User: The target is a bacterial nucleotidyltransferase.

Target sequence: MESAPLTRDVAIARLAAAEPDIRALGVARLALFGSVARDEARPDSDVDVLVQFSPGQKSYGQFIALSELLESLLHRRVELVTTETLSPFLGPRILAEAQNHIVLGG

Starting minibinder sequence: PPPPKRSFEEMKQEIRNIYELGKNRIRHAKSAIYFLKYNVKRDIDHPGYTEEEKKELNKLADKVAKKLEKRLKKLIKEAKKAGQPLNQ

Predicted complex (target, then binder):
């Protein structure tokens, strides 16, 4: 669909502009990781997003609604990962990368 | 121990809601199965639930995951027959 890759700064700007809608879904923190965060995305790359929901706010309904909102904002598929599901092996790398590309902080 | 984020009854309702939200589209069924396997199963493993409650919650989560896997296979078959993308 898009002929040019999604850049990190564009992704951050679009997501940040929607902060009230994102927080209304129970999101405490949101960050980018993966190829978009490194400015290495191809035009068809998925956008990797790490989410931390506020205490007691995590539900599947909010998870899927967030995924759909992010996809509508970015015009790309979004791979949404919660902080609780990070593997012990890869999780520290993802967290370190995401800490440099925070979109919504707590 | 601290109480779980959801009561036993609330967790049962959340698991049932996951089926209803996931049953109709390929993307939603895949997402629902992921959420059950990695988020819900982790949430059930909480010291605030009794062992009997954990057993019942895991049984329900497994049942719903199996139903969603069957739904997913059916949805994929229907999409292939209709010539539609498998990521809808």
């Amino acid at each position: 669909m898009e002929s040019a890759p999604l850049t990190r700064d564009v992704a951050i700007a679009r997501l940040a502009a929607a902060e009230p809608d994102i927080r209304a879904l129970g999101v405490a923190r949101l960050a980018l990781f993966g190829s978009v965060a490194r400015d290495e995305a191809r035009p068809d790359s998925d956008v990797d997003v790490l989410v931390q929901f506020s205490p007691g706010q995590k539900s599947y309904g909010q998870f899927i609604a967030l995924s759909e909102l992010l996809e509508s904002l970015l015009h790309r598929r979004v791979e949404l990962v919660t902080t609780e599901t990070l593997s012990p092996f890869l999780g520290p790398r993802i967290l370190a990368e995401a800490q440099n590309h925070i979109v919504l902080g707590g | 121990p601290p109480p779980p984020k959801r009561s036993f009854e609330e967790m049962k309702q959340e698991i049932r809601n996951i089926y209803e939200l996931g049953k109709n589209r390929i993307r939603h069924a895949k997402s629902a199965i992921y959420f059950l396997k990695y988020n819900v199963k982790r949430d059930i493993d909480h010291p605030g639930y009794t062992e009997e409650e954990k057993k019942e919650l895991n049984k329900l989560a497994d049942k719903v995951a199996k139903k969603l896997e069957k739904r997913l296979k059916k949805l994929i078959k229907e999409a292939k027959k209709a010539g539609q993308p498998l990521n809808q």

Model: All structures here, and all verdicts on whether binding rises, falls or holds, are computed rather than measured.

User: What happens with binder changes Leu21 to Ile and Ser31 to Glu?

Model: Both original residues rest against target Tyr60, and Ser31 hydrogen-bonds to it. The mutant scores far below the parent, the best design so far, and has no reliable pose. A charge beside that ring may be costly, though neither change is tested alone.

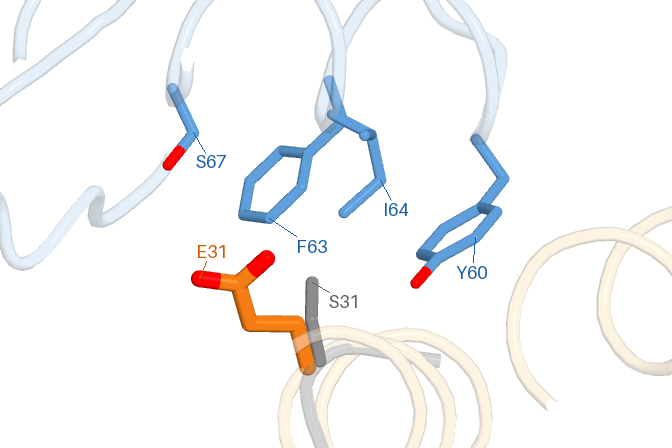
Ser31 to Glu, with the old side chain gray, the new one orange, and target Tyr60, Phe63, Ile64 and Ser67 blue. These views use one predicted model apiece and draw its polar contacts as dashes; some don't hold up in repeat predictions, and the text doesn't count them.

User: What about Arg6 to His with Asn39 to Gln?

Model: Arg6, in the opening loop, hydrogen-bonds to the backbone of target Lys58; Asn39, in helix 2, bonds to target Lys58 and Thr82. This mutant is inferior by the score. Its placement is too uncertain to show why.

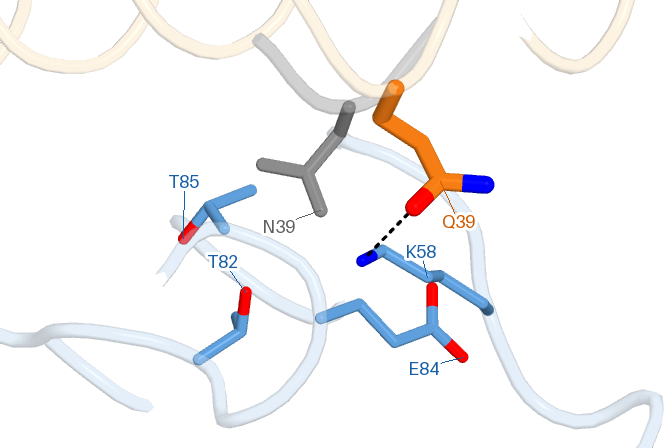
Asn39 to Gln beside target Lys58, Thr82, Glu84 and Thr85.

User: And Arg6 to Phe with Arg42 to Ser?

Model: These arginines hydrogen-bond to the target backbone at Lys58 and Glu84, respectively. The mutant scores below the parent and cannot be placed confidently, so the cause stays open.

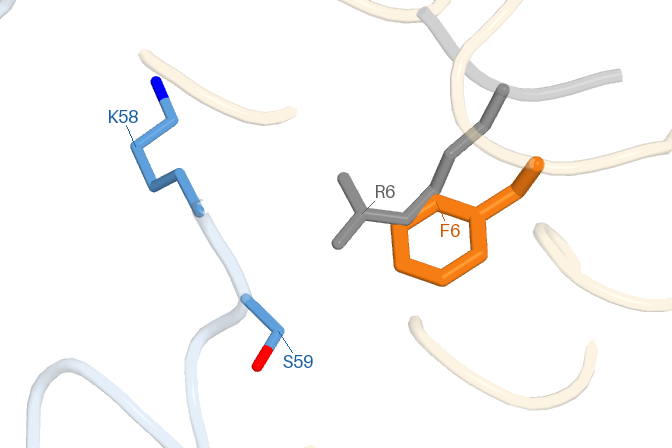
Arg6 to Phe near target Lys58 and Ser59.

User: How do Lys5 to Arg and Tyr38 to Glu fare?

Model: Lys5 grazes target Gly56, while Tyr38 leans on target Thr85. The score is about level, so the parent stays. Arg5 contacts target Gly56 and Lys58, bonding to the latter's backbone, but the neighboring positive charges may offset that gain. Glu38 still meets target Thr85.

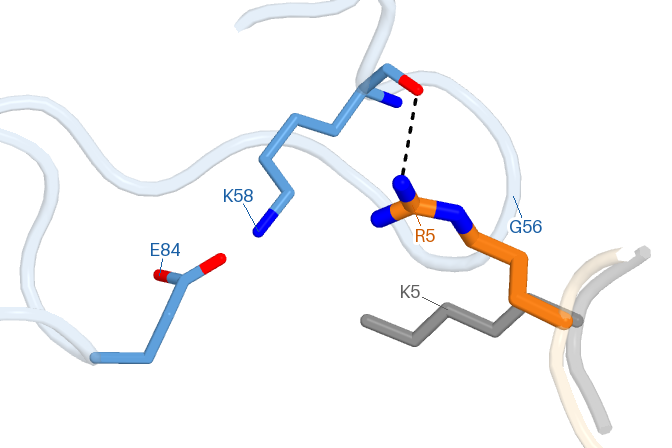
Lys5 to Arg with target Gly56, Lys58 and Glu84.

User: What of Ala32 to Glu plus Arg42 to Lys?

Model: Ala32 touches target Tyr60 and bonds to it through the binder backbone; Arg42 lies against target Glu84. By the score, the mutant is far inferior, and no dependable pose emerges. Glutamate plausibly crowds the target ring, although the lysine may contribute.

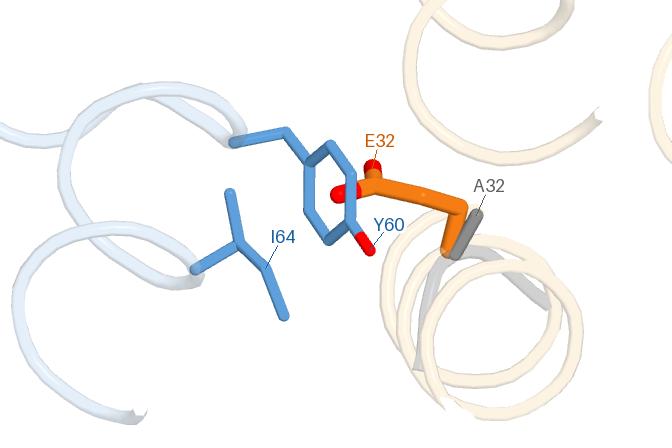
Ala32 to Glu, overlaid on the parent's pose, near target Tyr60 and Ile64.

User: Suppose the changes are His28 to Ser and Asn87 to Asp.

Model: His28 contacts target Ile64 and hydrogen-bonds to target Glu68 and Tyr60. Asn87, in the tail, bonds through its backbone to target Arg77. The mutant roughly ties the parent and is not kept. Ser28 retains only the backbone bond to target Tyr60, and Asp87 hardly reaches the target, suggesting that neither original side chain is essential.

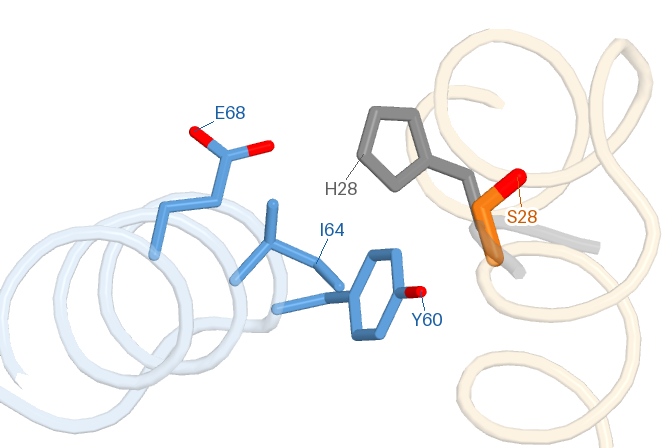
His28 to Ser beside target Tyr60, Ile64 and Glu68.

User: What about Glu14 to Tyr, Tyr38 to Thr and Asp43 to Trp?

Model: Glu14, in helix 1, meets target Ser59 and bonds to the backbone of target Tyr60. Tyr38 touches target Thr85, and Asp43 forms a salt bridge with target Lys58. The mutant scores far below the parent, without a trustworthy pose. Replacing the acids with bulky rings probably sacrifices their polar contacts.

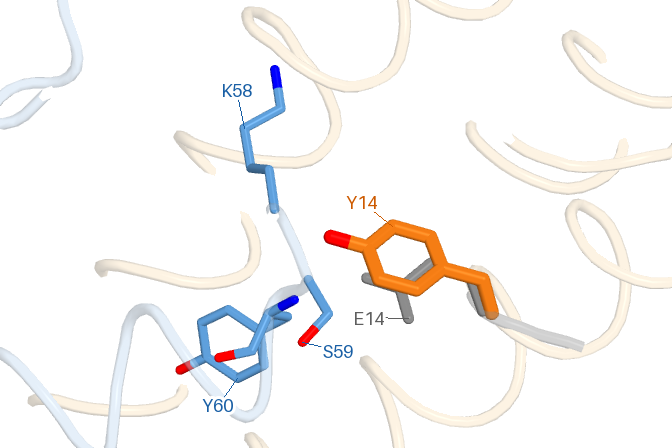
Glu14 to Tyr, overlaid on the parent's pose, with target Lys58, Ser59 and Tyr60.

User: And Ser31 to Phe with Asp43 to Gln?

Model: Ser31 hydrogen-bonds to target Tyr60, and Asp43 pairs with target Lys58. The score puts this mutant below the parent, and its pose is uncertain. Losing the hydroxyl, the charge or both could be responsible.

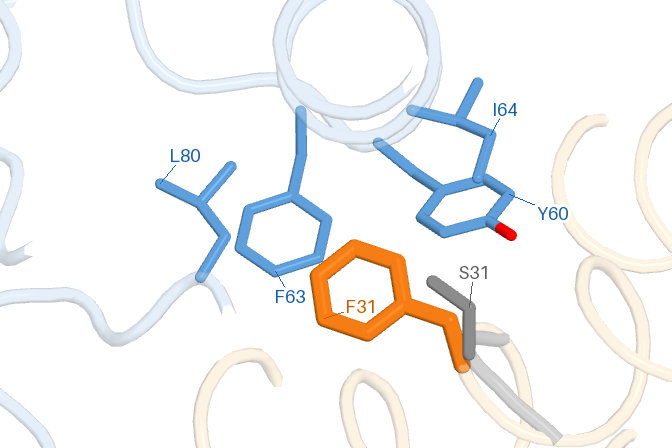
Ser31 to Phe, overlaid on the parent's pose, among target Tyr60, Phe63, Ile64 and Leu80.

User: How about Arg6 to Met, Ser7 to Thr and Asn39 to Asp?

Model: Arg6 and Asn39 bond to target Lys58, Asn39 also to target Thr82, and Ser7 has no stable contact. The score hardly moves, leaving the parent in place. Asp39 gains a salt bridge to target Lys58 but sits near negative target Glu84. Met6 and Thr7 make no lasting contact, and hydrogen bonds to target Glu68 and Thr85 vanish elsewhere, so gains and losses may cancel.

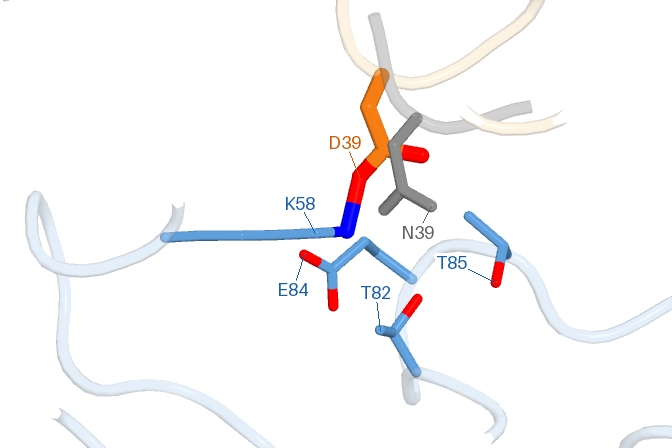
Asn39 to Asp with target Lys58, Thr82, Glu84 and Thr85.

User: What do Lys5 to Asp and Ser31 to Tyr do?

Model: Lys5 only brushes target Gly56, and Ser31 contacts just target Tyr60. This mutant scores far above the parent and replaces it. Asp5 settles against target Gly56. Tyr31 nestles among target Tyr60, Phe63, Ile64, Ser67 and Leu80, hydrogen-bonding to the target backbone at Val78 and Leu80. Elsewhere, binder Arg25 gains a salt bridge to target Glu68.

A ring that fills a largely nonpolar patch while anchoring its hydroxyl is a likely reason, and phenylalanine cannot make those bonds. Still, the two aromatic mutants carry different companion changes, so the hydroxyl's effect is not isolated.

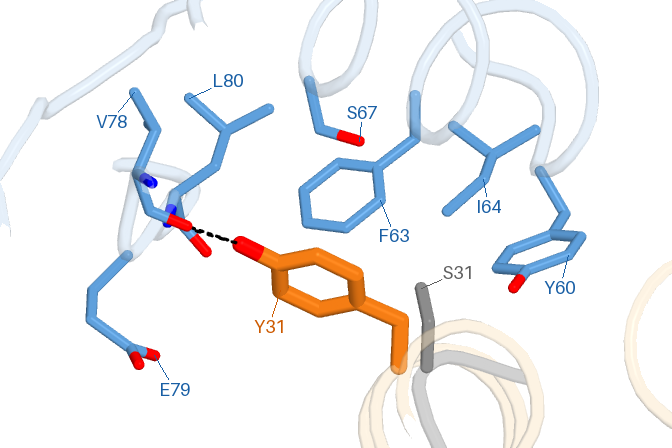
Ser31 to Tyr among target Tyr60, Phe63, Ile64, Ser67, Val78 and Leu80.

User: From there, what about Tyr31 to Ser, Tyr34 to Leu and Asn39 to Asp?

Model: Tyr31 occupies that patch, Tyr34 contacts target Phe63, Thr82 and Thr85, and Asn39 bonds to target Lys58 and Thr82. The mutant is superior by the score and becomes the parent. Ser31 keeps only a hydrogen bond to target Tyr60, and Leu34 has no consistent partner. Asp39 forms a salt bridge with target Lys58 and bonds to target Thr82 and Thr85.

Asp39 lacks those threonine bonds in the earlier mutant that retains Tyr34. Removing that tyrosine may let the carboxylate take over its partners, though the changes cannot be credited separately.

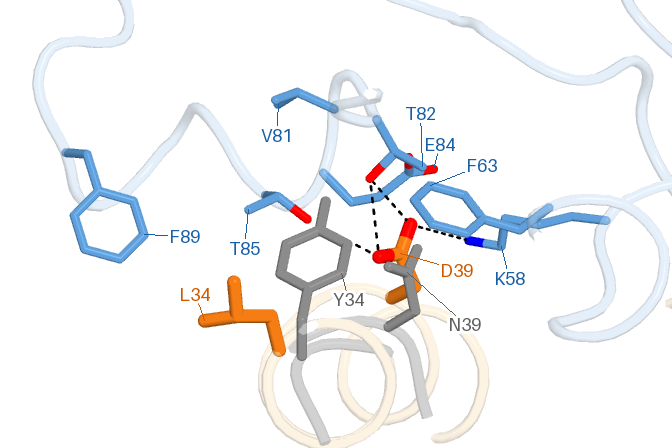
Asn39 to Asp and Tyr34 to Leu near target Lys58, Phe63, Thr82, Thr85 and Phe89.

User: And Ala32 to Gly with Arg42 to His?

Model: Ala32 sits against target Tyr60, and Arg42 against target Glu84. The pair scores above the parent, and both changes carry forward. Gly32 preserves the backbone bond to target Tyr60, binder Ser31 now presses on that ring, and His42 still meets target Glu84. Dropping the methyl may let the helix fit closer, consistent with the Glu32 result, but histidine could also matter.

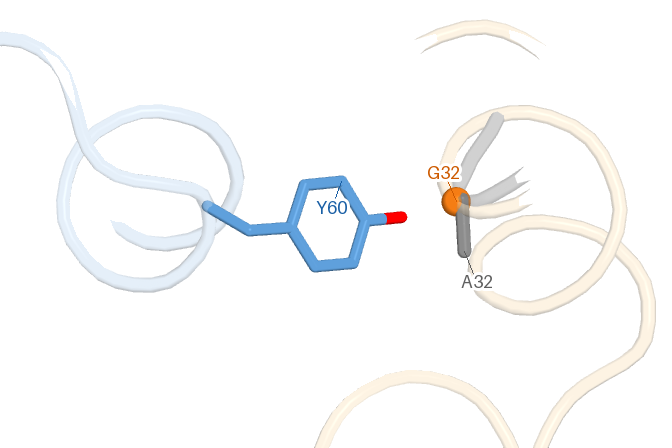
Ala32 to Gly beside target Tyr60.

User: What happens with Phe35 to Tyr and Asp39 to Tyr?

Model: Phe35 spans target Lys58, Ser59, Tyr60 and Phe63, while Asp39 links target Lys58, Thr82 and Thr85. The mutant scores far below the parent. Tyr35 keeps only the aromatic neighbors, and Tyr39 lies against target Phe63, Thr82 and Thr85 without polar bonds. Both lose target Lys58, suggesting that bulk cannot replace the charged network.

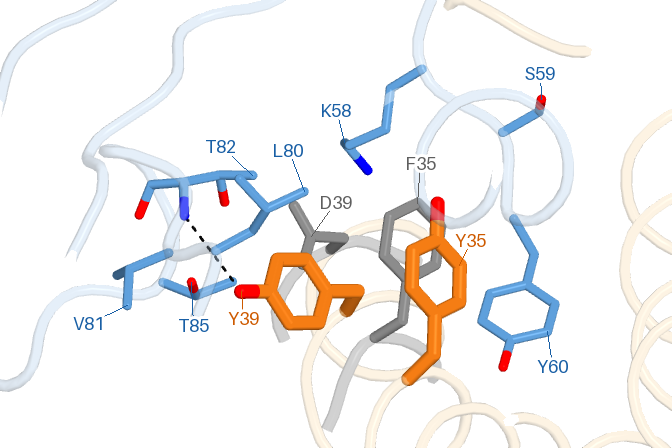
Asp39 to Tyr and Phe35 to Tyr with target Lys58, Ser59, Tyr60, Thr82 and Thr85.

User: How do binder changes Ile18 to Thr and Leu60 to Phe compare?

Model: Ile18 touches target Tyr60; binder Leu60, in helix 3, has no regular target contact. The score is essentially unchanged, and the parent stays. Thr18 still reaches the ring and binder Phe60 remains uninvolved, which may explain the tolerance.

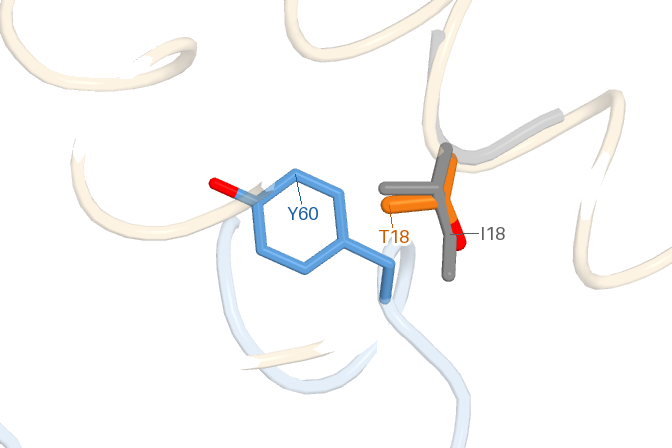
Ile18 to Thr next to target Tyr60.

User: What if Ile18 to Thr comes with Ser31 to Thr and His42 to Asp?

Model: Ile18 and Ser31 contact target Tyr60, and His42 contacts target Glu84. This mutant scores on a par with the parent and is not adopted. Both threonines meet target Tyr60, with Thr31 keeping the hydrogen bond and adding target Phe63, which binder Phe35 loses. Asp42 brings a like charge near target Glu84. These small trades seem to balance.

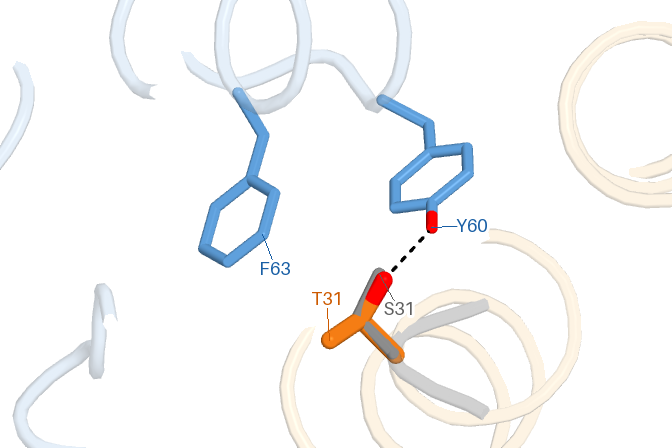
Ser31 to Thr beside target Tyr60 and Phe63.

User: What about Arg27 to His with His42 to Tyr?

Model: Arg27, in helix 2, makes a salt bridge to target Glu71, bonds to target Ser67 and the Val78 backbone, and lies along target Arg77. His42 touches target Glu84. By the score, the mutant is inferior. His27 only hydrogen-bonds to target Arg77, while Tyr42 keeps the existing contact. Losing arginine's reach and charge is the likelier cause.

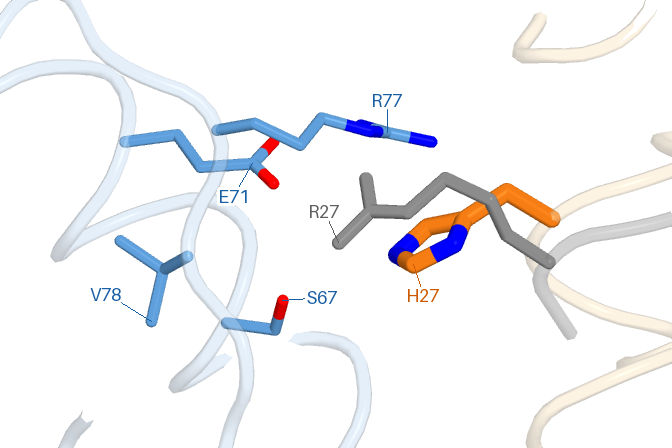
Arg27 to His with target Ser67, Glu71, Arg77 and Val78.

User: And Asp5 to Leu with Asp39 to Met?

Model: Asp5 bonds to the backbone of target Gly56, and Asp39 engages target Lys58, Thr82 and Thr85. The result scores far below the parent. Leu5 touches target Gly56 without the bond, Met39 finds no stable partner, and binder His42 leaves target Glu84. As with Tyr39, loss of the carboxylate network probably weighs heavily.

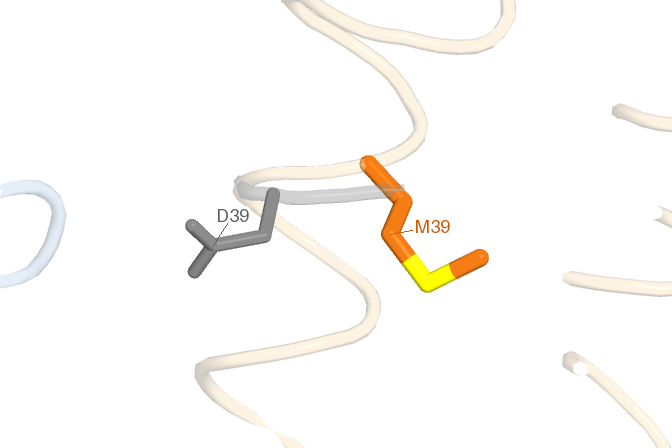
Asp39 to Met, with the parent overlaid on the mutant's pose and no target residue close enough to draw.

User: How do Leu21 to Ser and Phe35 to Tyr fare?

Model: Both original residues contact target Tyr60, and Phe35 also covers target Lys58, Ser59 and Phe63. The mutant scores below the parent. Ser21 still reaches the target tyrosine, but Tyr35 again loses target Lys58 and Ser59. Its extra hydroxyl may fit poorly against that loop, though shrinking Leu21 could also cost something.

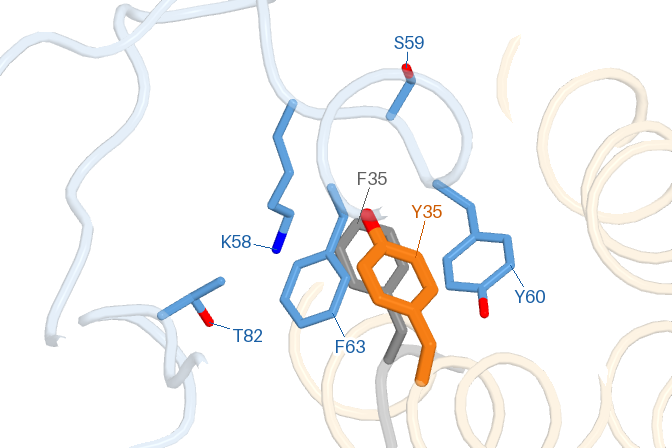
Phe35 to Tyr among target Lys58, Ser59, Tyr60, Phe63 and Thr82.

User: What about Glu14 to Gly with Leu21 to Tyr?

Model: Glu14 touches target Ser59 and bonds to the backbone of target Tyr60, a residue that Leu21 also meets. The mutant is inferior by the score. Tyr21 contacts target Tyr60 and Gly61, but Gly14 holds nothing steadily. The missing bond, or glycine's tendency to loosen helices, may outweigh the added packing.

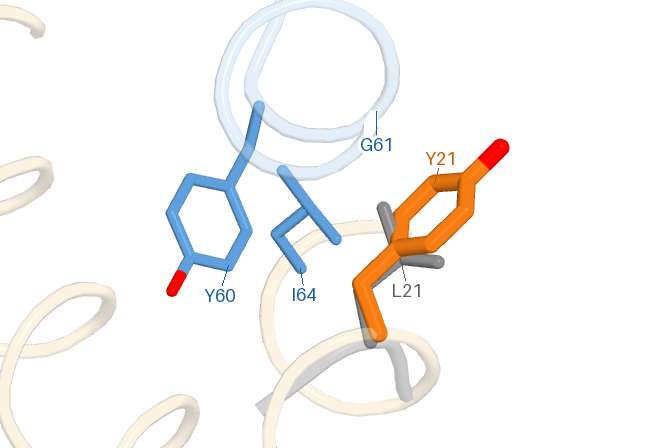
Leu21 to Tyr near target Tyr60, Gly61 and Ile64.

User: Which design ranks highest overall?

Model: It is the parent carrying Lys5 to Asp, Ala32 to Gly, Tyr34 to Leu, Asn39 to Asp and Arg42 to His, with serine back at position 31. It scores far above the start, and its interface is confidently predicted.

Its sequence: PPPPDRSFEEMKQEIRNIYELGKNRIRHAKSGILFLKYDVKHDIDHPGYTEEEKKELNKLADKVAKKLEKRLKKLIKEAKKAGQPLNQ

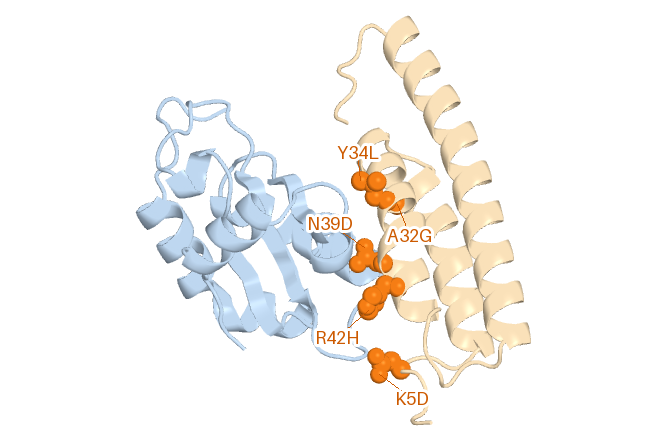
The whole final complex, with the target pale blue, the binder pale orange and side chains that differ from the start as orange spheres.

User: What does this target want from a binder?

Model: The predictions favor surrounding target Tyr60, using binder Ile18, Leu21 and Phe35 for packing, Glu14 for a bond to its backbone, and a tiny residue at 32. Binder position 31 suits a hydroxyl, from serine, threonine or, at least alongside Tyr34, tyrosine.

They also favor binder Asp39 facing target Lys58, Thr82 and Thr85, accompanied by Leu34 and by Asp43's salt bridge, and a long, positive Arg27 reaching target Glu71. In the best design, binder Leu34 and Tyr38 additionally rest on target Phe89. Binder positions 18, 28 and 42 appear to tolerate some variety.

Changes to avoid, judging from mutants that always combine several, are glutamate at 31 or 32, phenylalanine at 31, tyrosine at 35, tyrosine or methionine at 39, and removal of the charged side chains at 14, 27 and 43.